A phenylalanine, the only aromatic residue of the site, lies on a strand beside a helix in the target, an HMA domain-containing protein from unclassified Cyanobacteriota. The binder was an antibody Fv, numbered sequentially along each chain, and residues marked VH or VL belong to it. All structures and binding outcomes came from a computational model, and none was measured.

Target: MQTSQLPVSGMRCSGCESRLSQVLTQLEGVFRVEADHQSGQVRIVFDETRASPATIRTAIAQAGYEVAA

Starting design: VH: QVQLVESGGGLVQPGGSLRLSCAASGFTFNTYIMSWVRQAPGKGLEWVSAIIFYSGRTYYADSVKGRFTISRDNSKNTLYLQMNSLRAEDTAVYYCAREGKGWEWWGALDVWGQGTLVTVSS VL: QSALTQPASVSGSPGQSITISCTGTSSDAELSDFVSWYQQHPGKAPKLMIYGVSKRASGVSNRFSGSKSGNTASLTISGLQAGDEADYYCSSEGDNPLIIVFGTGTKVEIK

Structure prediction before any mutation:
């Protein structure tokens, strides 16, 4: 199990938080997600043998949000 | 008036089963992560289980895996703990607890019920 | 997963400040930024006092403060009062961040 904390822009309300959490937990190996649209932070708990940071970042981008460097 | 009220505790023999209930009121139950925490007489707090609202995923302490099942009924604002194959070491007060919503509240249990006593004894 | 380590008891006189330590189980790792503190009076449910290391829960006196350094978190109670006599528990995420781990508990006694 690993934790990633990512700065993510484009979340504008609690509805965005729920949608992003639901999308990310559908990825194999992603277990828990907390997103906060006010701070722009997303915390992801995942199994690094089944999910990668790159796949997680790609899923965030495909959902229409931007992961900051 | 946020409130959690547990029920269903009692005396049970080893190997028996009980189902605990936790009635929630005063908040939007279906948007919160819910947990069970127990405390053996004269001992400290032990986290037992949690259930996530958006995915329905469940998590358990190693001490209860395979024996306990957490569930929720959002239409009744009720959290449950099905306890099977009970052992003497499961004797405790069982608390229903709500995890606070938001980033800073990760793992913080901001509302607790009064507890319900489960005694496992011959 | 082992409990977080707390002293069994801490005592102080009315008006004094006391500090309760909470030490993680992994000596080489920093303690999580998601530390909470709970107060429990005899026969009562725990009450959340501090979350996120240092943030006070709603309605909690500013006499209660939290901090963290390395593998140890601390709860400080200033202006100690009779009503502060209770058991105190810290909590953090475990090695598996999906679980919550409580500390061993500290009894605060007023002399």
């Amino acid at each position: 199990m690993q934790t990633s904390q990512l700065p993510v822009s484009g979340m504008r309300c609690s509805g965005c938080e729920s949608r992003l959490s639901q999308v990310l937990t559908q990825l194999e190996g992603v277990f828990r997600v907390e997103a906060d649209h006010q701070s722009g932070q997303v915390r992801i708990v995942f199994d690094e043998t089944r999910a990668s940071p790159a796949t997680i970042r790609t899923a965030i981008a495909q959902a229409g949000y931007e992961v900051a460097a | 008036q946020v409130q959690l009220v547990e029920s269903g505790g009692g005396l049970v023999q080893p190997g028996g089963s009980l189902r605990l209930s936790c009635a929630a009121s005063g908040f939007t139950f279906n948007t919160y992560i819910m947990s069970w925490v127990r405390q053996a007489p004269g001992k400290g707090l032990e986290w037992v289980s949690a259930i996530i609202f958006y995915s329905g995923r469940t998590y358990y302490a190693d001490s209860v895996k395979g024996r306990f099942t957490i569930s929720r009924d959002n239409s009744k604002n009720t959290l449950y703990l099905q306890m099977n194959s009970l052992r003497a070491e499961d004797t405790a007060v069982y608390y229903c607890a709500r995890e606070g919503k938001g980033w800073e509240w990760w793992g913080a249990l901001d509302v607790w019920g009064q507890g319900t006593l489960v005694t496992v004894s011959s | 997963q082992s409990a977080l380590t707390q002293p069994a008891s801490v005592s102080g006189s009315p008006g004094q400040s006391i500090t309760i330590s909470c030490t993680g189980t992994s000596s080489d790792a920093e303690l999580s930024d998601f530390v909470s503190w709970y107060q429990q009076h005899p026969g009562k449910a725990p009450k959340l006092m501090i979350y996120g290391v240092s943030k006070r829960a709603s309605g909690v006196s500013n006499r209660f403060s939290g901090s963290k350094s390395g593998n140890t978190a601390s709860l400080t109670i200033s202006g100690l009062q009779a009503g502060d006599e209770a058991d105190y528990y810290c909590s953090s995420e475990g090695d598996n961040p999906l679980i919550i781990v409580f500390g061993t508990g500290t009894k605060v006694e007023i002399k």

The starting design, which the model could not place reliably on the target, served as the initial running best.

## Trial 1

Changing VH threonine 31 to serine, VH tryptophan 105 to leucine and VL glutamate 93 to aspartate was predicted to be damaging. All three shortened or shrank a side chain. The binding mode remained uncertain, so no contact could explain the decline.

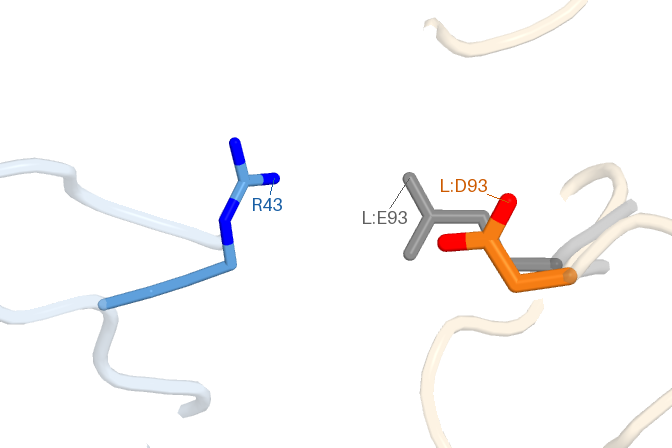
VL glutamate 93 to aspartate near target Arg43, with the old side chain gray, the new one orange and the target blue. The close-ups each come from a single predicted structure, whose polar contacts are dashed; the text follows the consensus of the predictions, so the two can differ.

## Trial 2

With VH tryptophan 106 to tyrosine, VL phenylalanine 34 to alanine and VL asparagine 96 to valine, the design underperformed the start in silico. It also lacked a dependable placement, leaving the cause unknown.

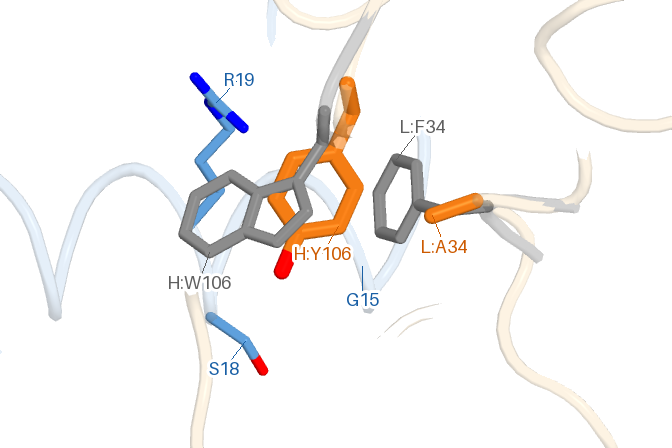
VH tryptophan 106 to tyrosine and VL phenylalanine 34 to alanine, overlaid near target Gly15, Ser18 and Arg19.

## Trial 3

VH phenylalanine 29 to isoleucine, in CDR-H1, made binding less likely, by the model. There was still no reliable interface to interpret, and the start remained the running best.

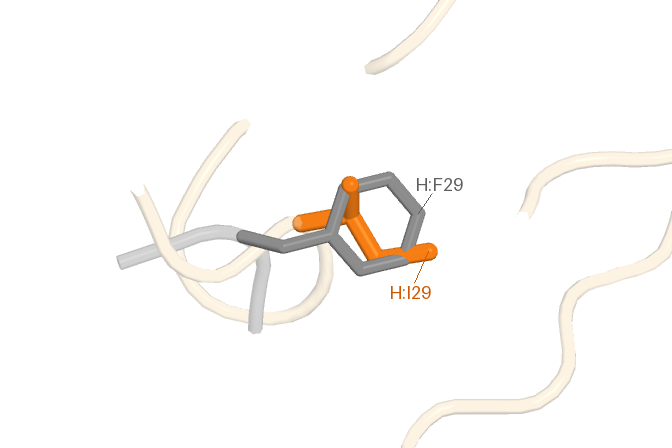
VH phenylalanine 29 to isoleucine in overlay, with no target residue close enough to draw.

## Trial 4

Together, VH phenylalanine 53 to glutamine, glutamate 99 to aspartate and glycine 102 to arginine were predicted to be highly advantageous. A defined interface emerged. In CDR-H2, VH Gln53 rested against Thr25 of the target helix. In CDR-H3, VH Asp99 formed a salt bridge with target Arg32, and VH Arg102 grazed target Glu34. Complementing this strand's opposite charges may have helped, although no change was tested alone. All three entered the running best.

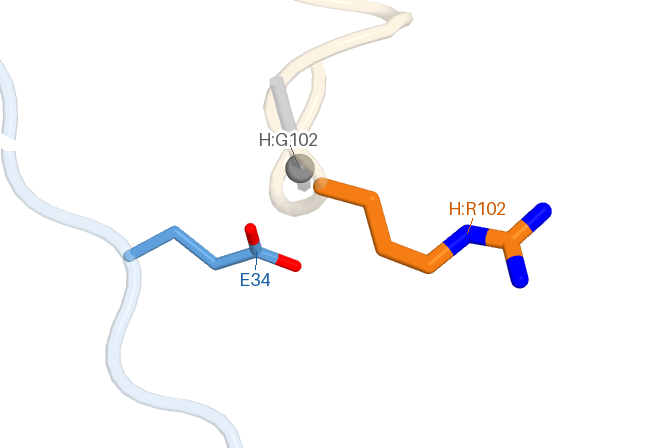
VH glycine 102 to arginine, overlaid near target Glu34.

## Trial 5

VH isoleucine 52 to glutamine was expected to enhance affinity and was carried forward. Isoleucine had leaned on target Thr25, whereas glutamine hydrogen-bonded to the backbone of target Val30 and Phe31. Its amide probably satisfied exposed main-chain groups, which a hydrocarbon cannot do. Elsewhere, VH Arg102 gained a salt bridge to target Asp36, and VL Leu98 left target Arg32.

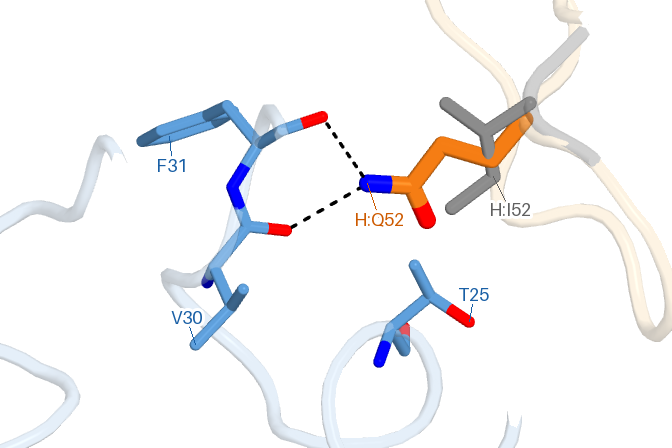
VH isoleucine 52 to glutamine beside target Thr25, Val30 and Phe31.

## Trial 6

A variant combining VH tyrosine 59 to phenylalanine, arginine 102 to leucine and glycine 107 to serine underperformed the running best in silico. VH Leu102 gave up the salt bridges to target Glu34 and Asp36 and only brushed target Arg43, while the other two positions kept their contacts. The lost charge was a plausible cause, but VH Tyr54 also lost its hydrogen bond to target Ser18. New backbone hydrogen bonds at target Arg32 and Val33 apparently did not compensate.

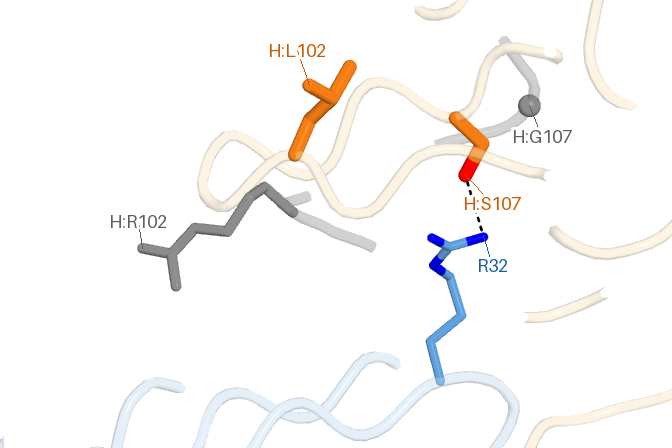
VH arginine 102 to leucine and glycine 107 to serine, overlaid near target Arg32.

## Trial 7

VH tyrosine 54 to valine was predicted to be severely damaging. Tyrosine had lain along target Ser18, Ser21 and Gln22 and hydrogen-bonded to Ser18, but valine reached only Gln22. VH Gln52 also lost its bond to the target Val30 backbone, and VH Arg102 its bridge to target Asp36. A short, branched hydrocarbon seemed a poor match for this polar helix face.

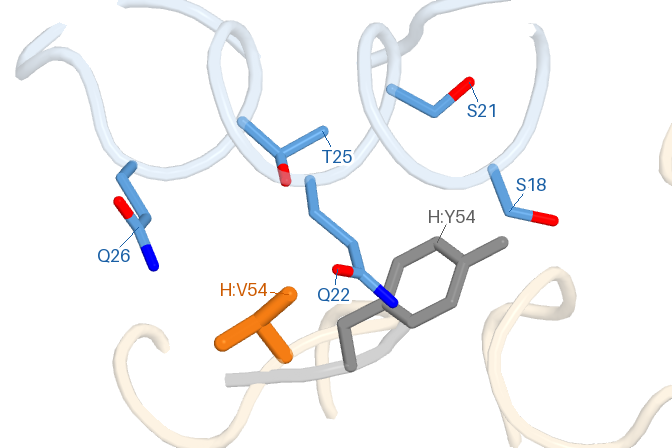
VH tyrosine 54 to valine beside target Ser18, Ser21, Gln22, Thr25 and Gln26.

## Trial 8

After VL asparagine 96 to tyrosine, in CDR-L3, the design was less likely to bind, by the model. The ring kept asparagine's contact with target Phe31 and added target Met1, and further contacts appeared at target Arg32 and Val33. These gains did not explain the result.

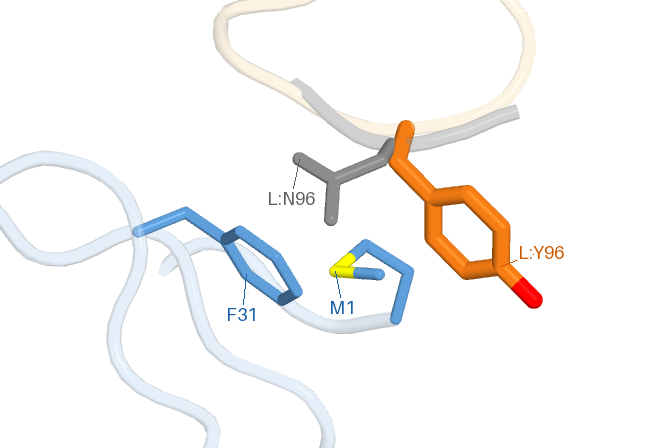
VL asparagine 96 to tyrosine beside target Met1 and Phe31.

## Trial 9

VH arginine 57 to threonine, arginine 102 to isoleucine and tryptophan 106 to lysine were expected to reduce affinity sharply. The model could no longer settle on a binding mode. VH Arg57 had touched target Glu28, VH Arg102 had paired with target Glu34 and Asp36, and VH Trp106 had covered target Arg32, Val33, Glu34, Arg43 and Val45. Lysine would be a poor substitute for a broad ring between two arginines, though the blame could not be apportioned.

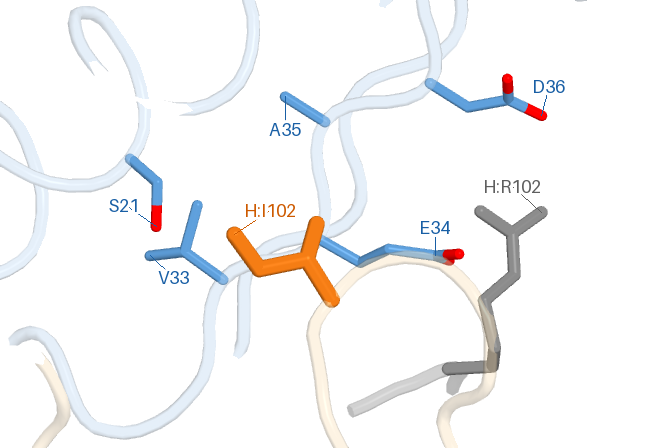
VH arginine 102 to isoleucine, overlaid near target Ser21, Val33, Glu34, Ala35 and Asp36.

## Trial 10

The combination of VH tyrosine 59 to phenylalanine, aspartate 99 to glutamate and glycine 107 to tyrosine was predicted to be damaging. VH Glu99 preserved the salt bridge to target Arg32, and VH Tyr107 pressed against that arginine, which glycine had hardly reached. However, VH Phe59 slipped off target Phe31, and CDR-H2 lost hydrogen bonds to target Ser18 and Val30. Added bulk near the strand may have displaced that loop.

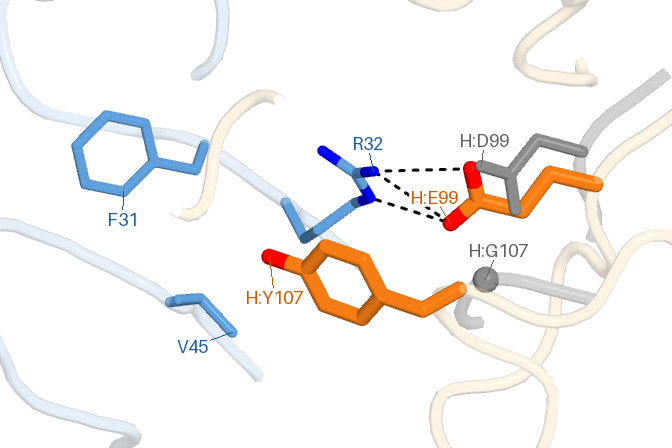
VH glycine 107 to tyrosine and aspartate 99 to glutamate near target Phe31, Arg32 and Val45.

## Trial 11

With VH lysine 101 to serine, VH arginine 102 to tyrosine and VL aspartate 95 to alanine, binding became much less likely, by the model. VH Tyr102 still lay against target Glu34 but could not form salt bridges with it or with target Asp36. VH position 101 stayed marginally in touch with Glu34, and VL position 95 had no lasting contact either way. Removing two positive charges near an acidic patch was the likeliest cause.

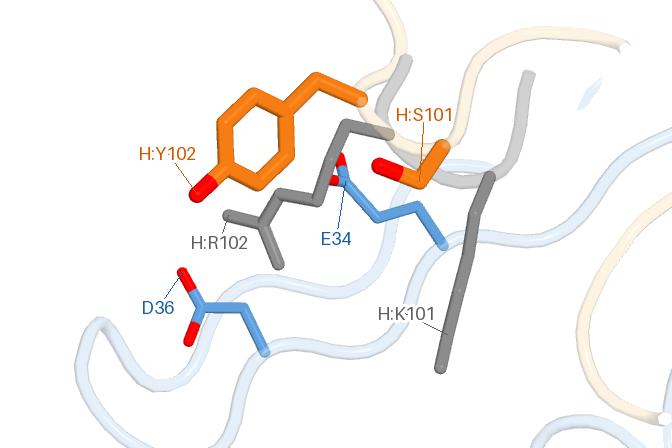
VH arginine 102 to tyrosine and lysine 101 to serine near target Glu34 and Asp36.

## Trial 12

VH glutamine 53 to aspartate, aspartate 99 to glycine and arginine 102 to glycine underperformed badly in silico. The interface was no longer reliably predicted. The glycines removed the partners of target Arg32, Glu34 and Asp36 and may have loosened CDR-H3. Meanwhile, a shorter, charged residue replaced VH Gln53, which had hydrogen-bonded to target Ser21 and touched Thr25.

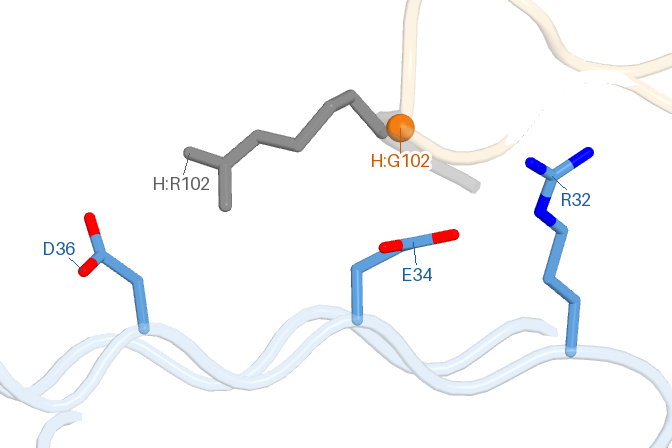
VH arginine 102 to glycine near target Arg32, Glu34 and Asp36.

## Trial 13

VH tyrosine 54 to histidine was predicted to be advantageous and joined the running best. Histidine gave up target Ser18 and Ser21 and kept Gln22, while VH Gln53 gained a hydrogen bond to the target Val33 backbone. Valine had also kept only Gln22, so direct contacts did not explain their opposite outcomes. A flat ring with polar atoms may suit this helix face.

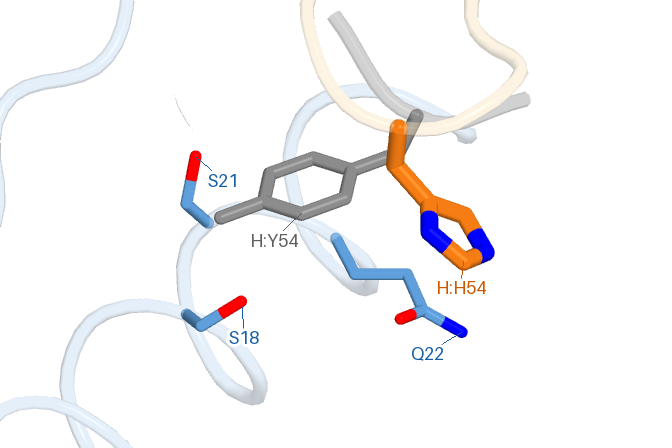
VH tyrosine 54 to histidine beside target Ser18, Ser21 and Gln22.

## Trial 14

Changing VH isoleucine 33 to valine, histidine 54 to asparagine and arginine 102 to lysine was expected to reduce affinity greatly. VH Asn54 hydrogen-bonded to target Thr25 and the Gln22 backbone, and VH Lys102 formed a salt bridge with target Glu34, which arginine now only skimmed. VH position 33 remained at the edge of target Arg32. VH Gln53 lost its bond to target Val33, and VH Trp103 traded packing against Glu34 for a backbone hydrogen bond. These exchanges did not clearly account for so large a decline.

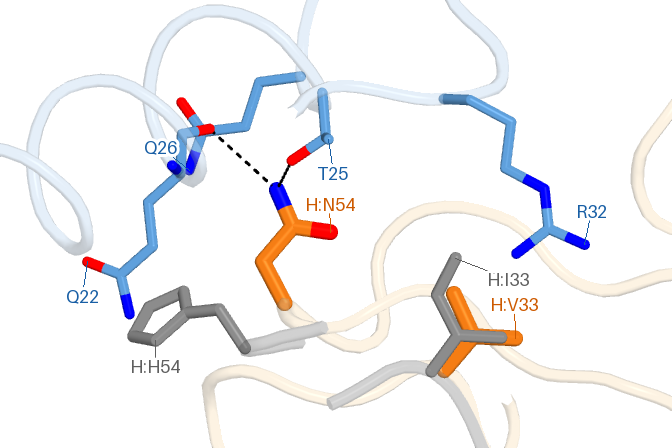
VH histidine 54 to asparagine and isoleucine 33 to valine near target Gln22, Thr25, Gln26 and Arg32.

## Trial 15

A design with VH phenylalanine 29 to isoleucine, VL valine 53 to alanine and VL asparagine 96 to leucine outperformed the running best in silico and replaced it. Only VL position 96 touched the target steadily, meeting Phe31 before and after. Leucine plausibly suited that ring better than polar asparagine or bulky tyrosine, but its effect was not isolated. VH Ser55 and Arg57 also gained contacts with target Thr25. The VH position 29 change had been unfavorable alone, though in the starting design.

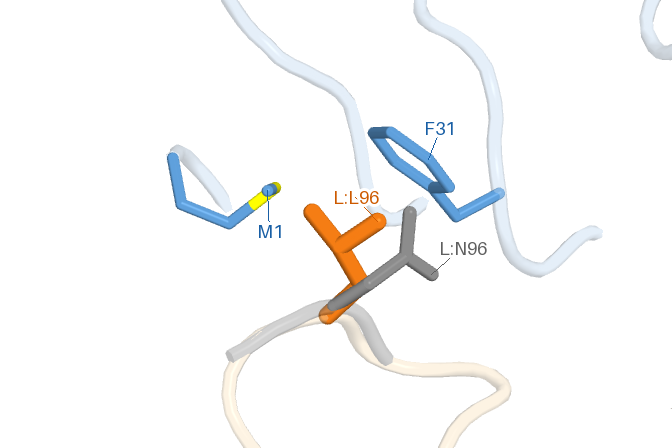
VL asparagine 96 to leucine beside target Met1 and Phe31.

## Trial 16

VH glutamine 52 to methionine made the design far less likely to bind, by the model. Methionine lay against target Thr25 and Phe31 but lost the hydrogen bonds to the Val30 and Phe31 backbone. New VH Ser55 contacts and relief of a like-charge approach between VH Glu104 and target Glu34 did not rescue it. Since the two side chains are similar in length, the amide appeared to be what mattered.

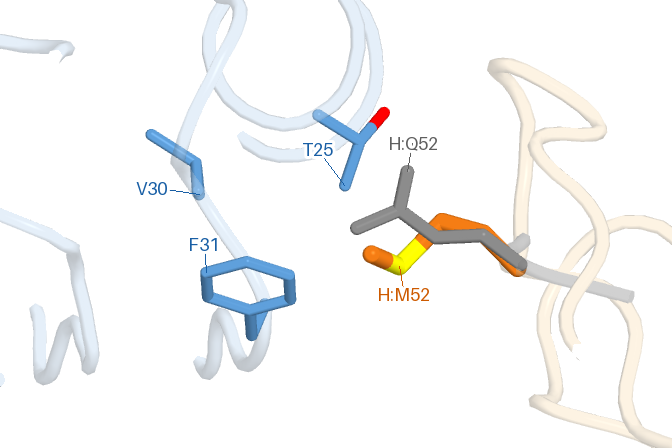
VH glutamine 52 to methionine beside target Thr25, Val30 and Phe31.

## Trial 17

VH arginine 57 to methionine, tyrosine 59 to phenylalanine and aspartate 99 to glutamate were predicted to be strongly damaging. VH Arg57 had hydrogen-bonded to the backbone of target Thr25 and Gln26, at the end of the helix, whereas methionine held no stable contact. VH Phe59 stayed on target Phe31, and VH Glu99 kept the bridge to target Arg32. This pointed to the lost arginine, although the other two changes had also appeared in earlier unfavorable variants.

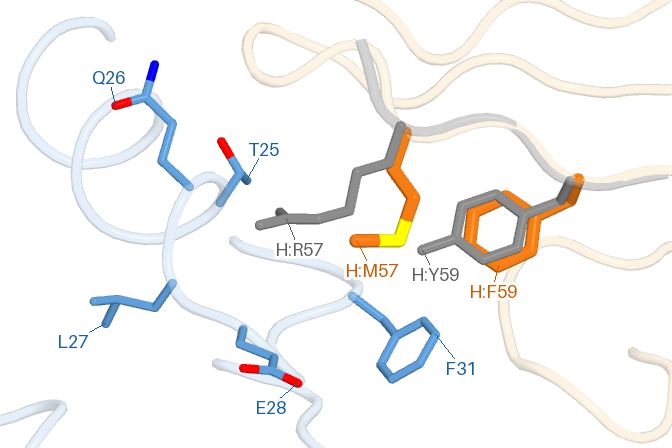
VH arginine 57 to methionine and tyrosine 59 to phenylalanine near target Thr25, Gln26, Glu28 and Phe31.

## What the target favors

The best design overall came from trial 15, had a confidently modelled interface and far outperformed the start in silico. It carried VH Ile29, Gln52, Gln53, His54, Asp99 and Arg102, with VL Ala53 and Leu96.

Final design: VH: QVQLVESGGGLVQPGGSLRLSCAASGFTINTYIMSWVRQAPGKGLEWVSAIQQHSGRTYYADSVKGRFTISRDNSKNTLYLQMNSLRAEDTAVYYCARDGKRWEWWGALDVWGQGTLVTVSS VL: QSALTQPASVSGSPGQSITISCTGTSSDAELSDFVSWYQQHPGKAPKLMIYGASKRASGVSNRFSGSKSGNTASLTISGLQAGDEADYYCSSEGDLPLIIVFGTGTKVEIK

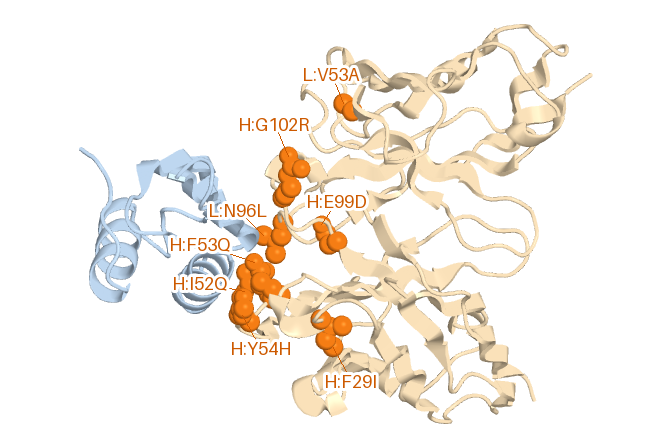
The final complex, with the target pale blue, the binder pale orange and side chains that differ from the start as orange spheres.

Along the helix and the adjoining backbone, the predictions favored polar side chains. The clearest evidence, from single changes, supported an amide at VH 52 for the target Val30 and Phe31 backbone, and a polar ring at VH 54, where histidine finally lay along target Ser18, Ser21 and Gln22. VH Gln53 and Arg57 added hydrogen bonds to target Ser21 and to the Thr25 and Gln26 backbone, respectively.

On the strands, the favored design surrounded target Phe31 with VH Tyr59 and VL Leu96, Pro97 and Leu98, and paired target Arg32 with VH Asp99. The broad rings of VH Trp103 and Trp106 covered the surface around target Glu34 and Arg43. VH Arg102 had no steady contact in the final model, yet every variant replacing it fared worse, always alongside other changes.

The predictions argued against nonpolar side chains at VH 52 and 54, tyrosine at VL 96 and, less certainly, removal of the CDR-H3 charges or VH Arg57. Extra contacts alone were no dependable sign of better predicted binding.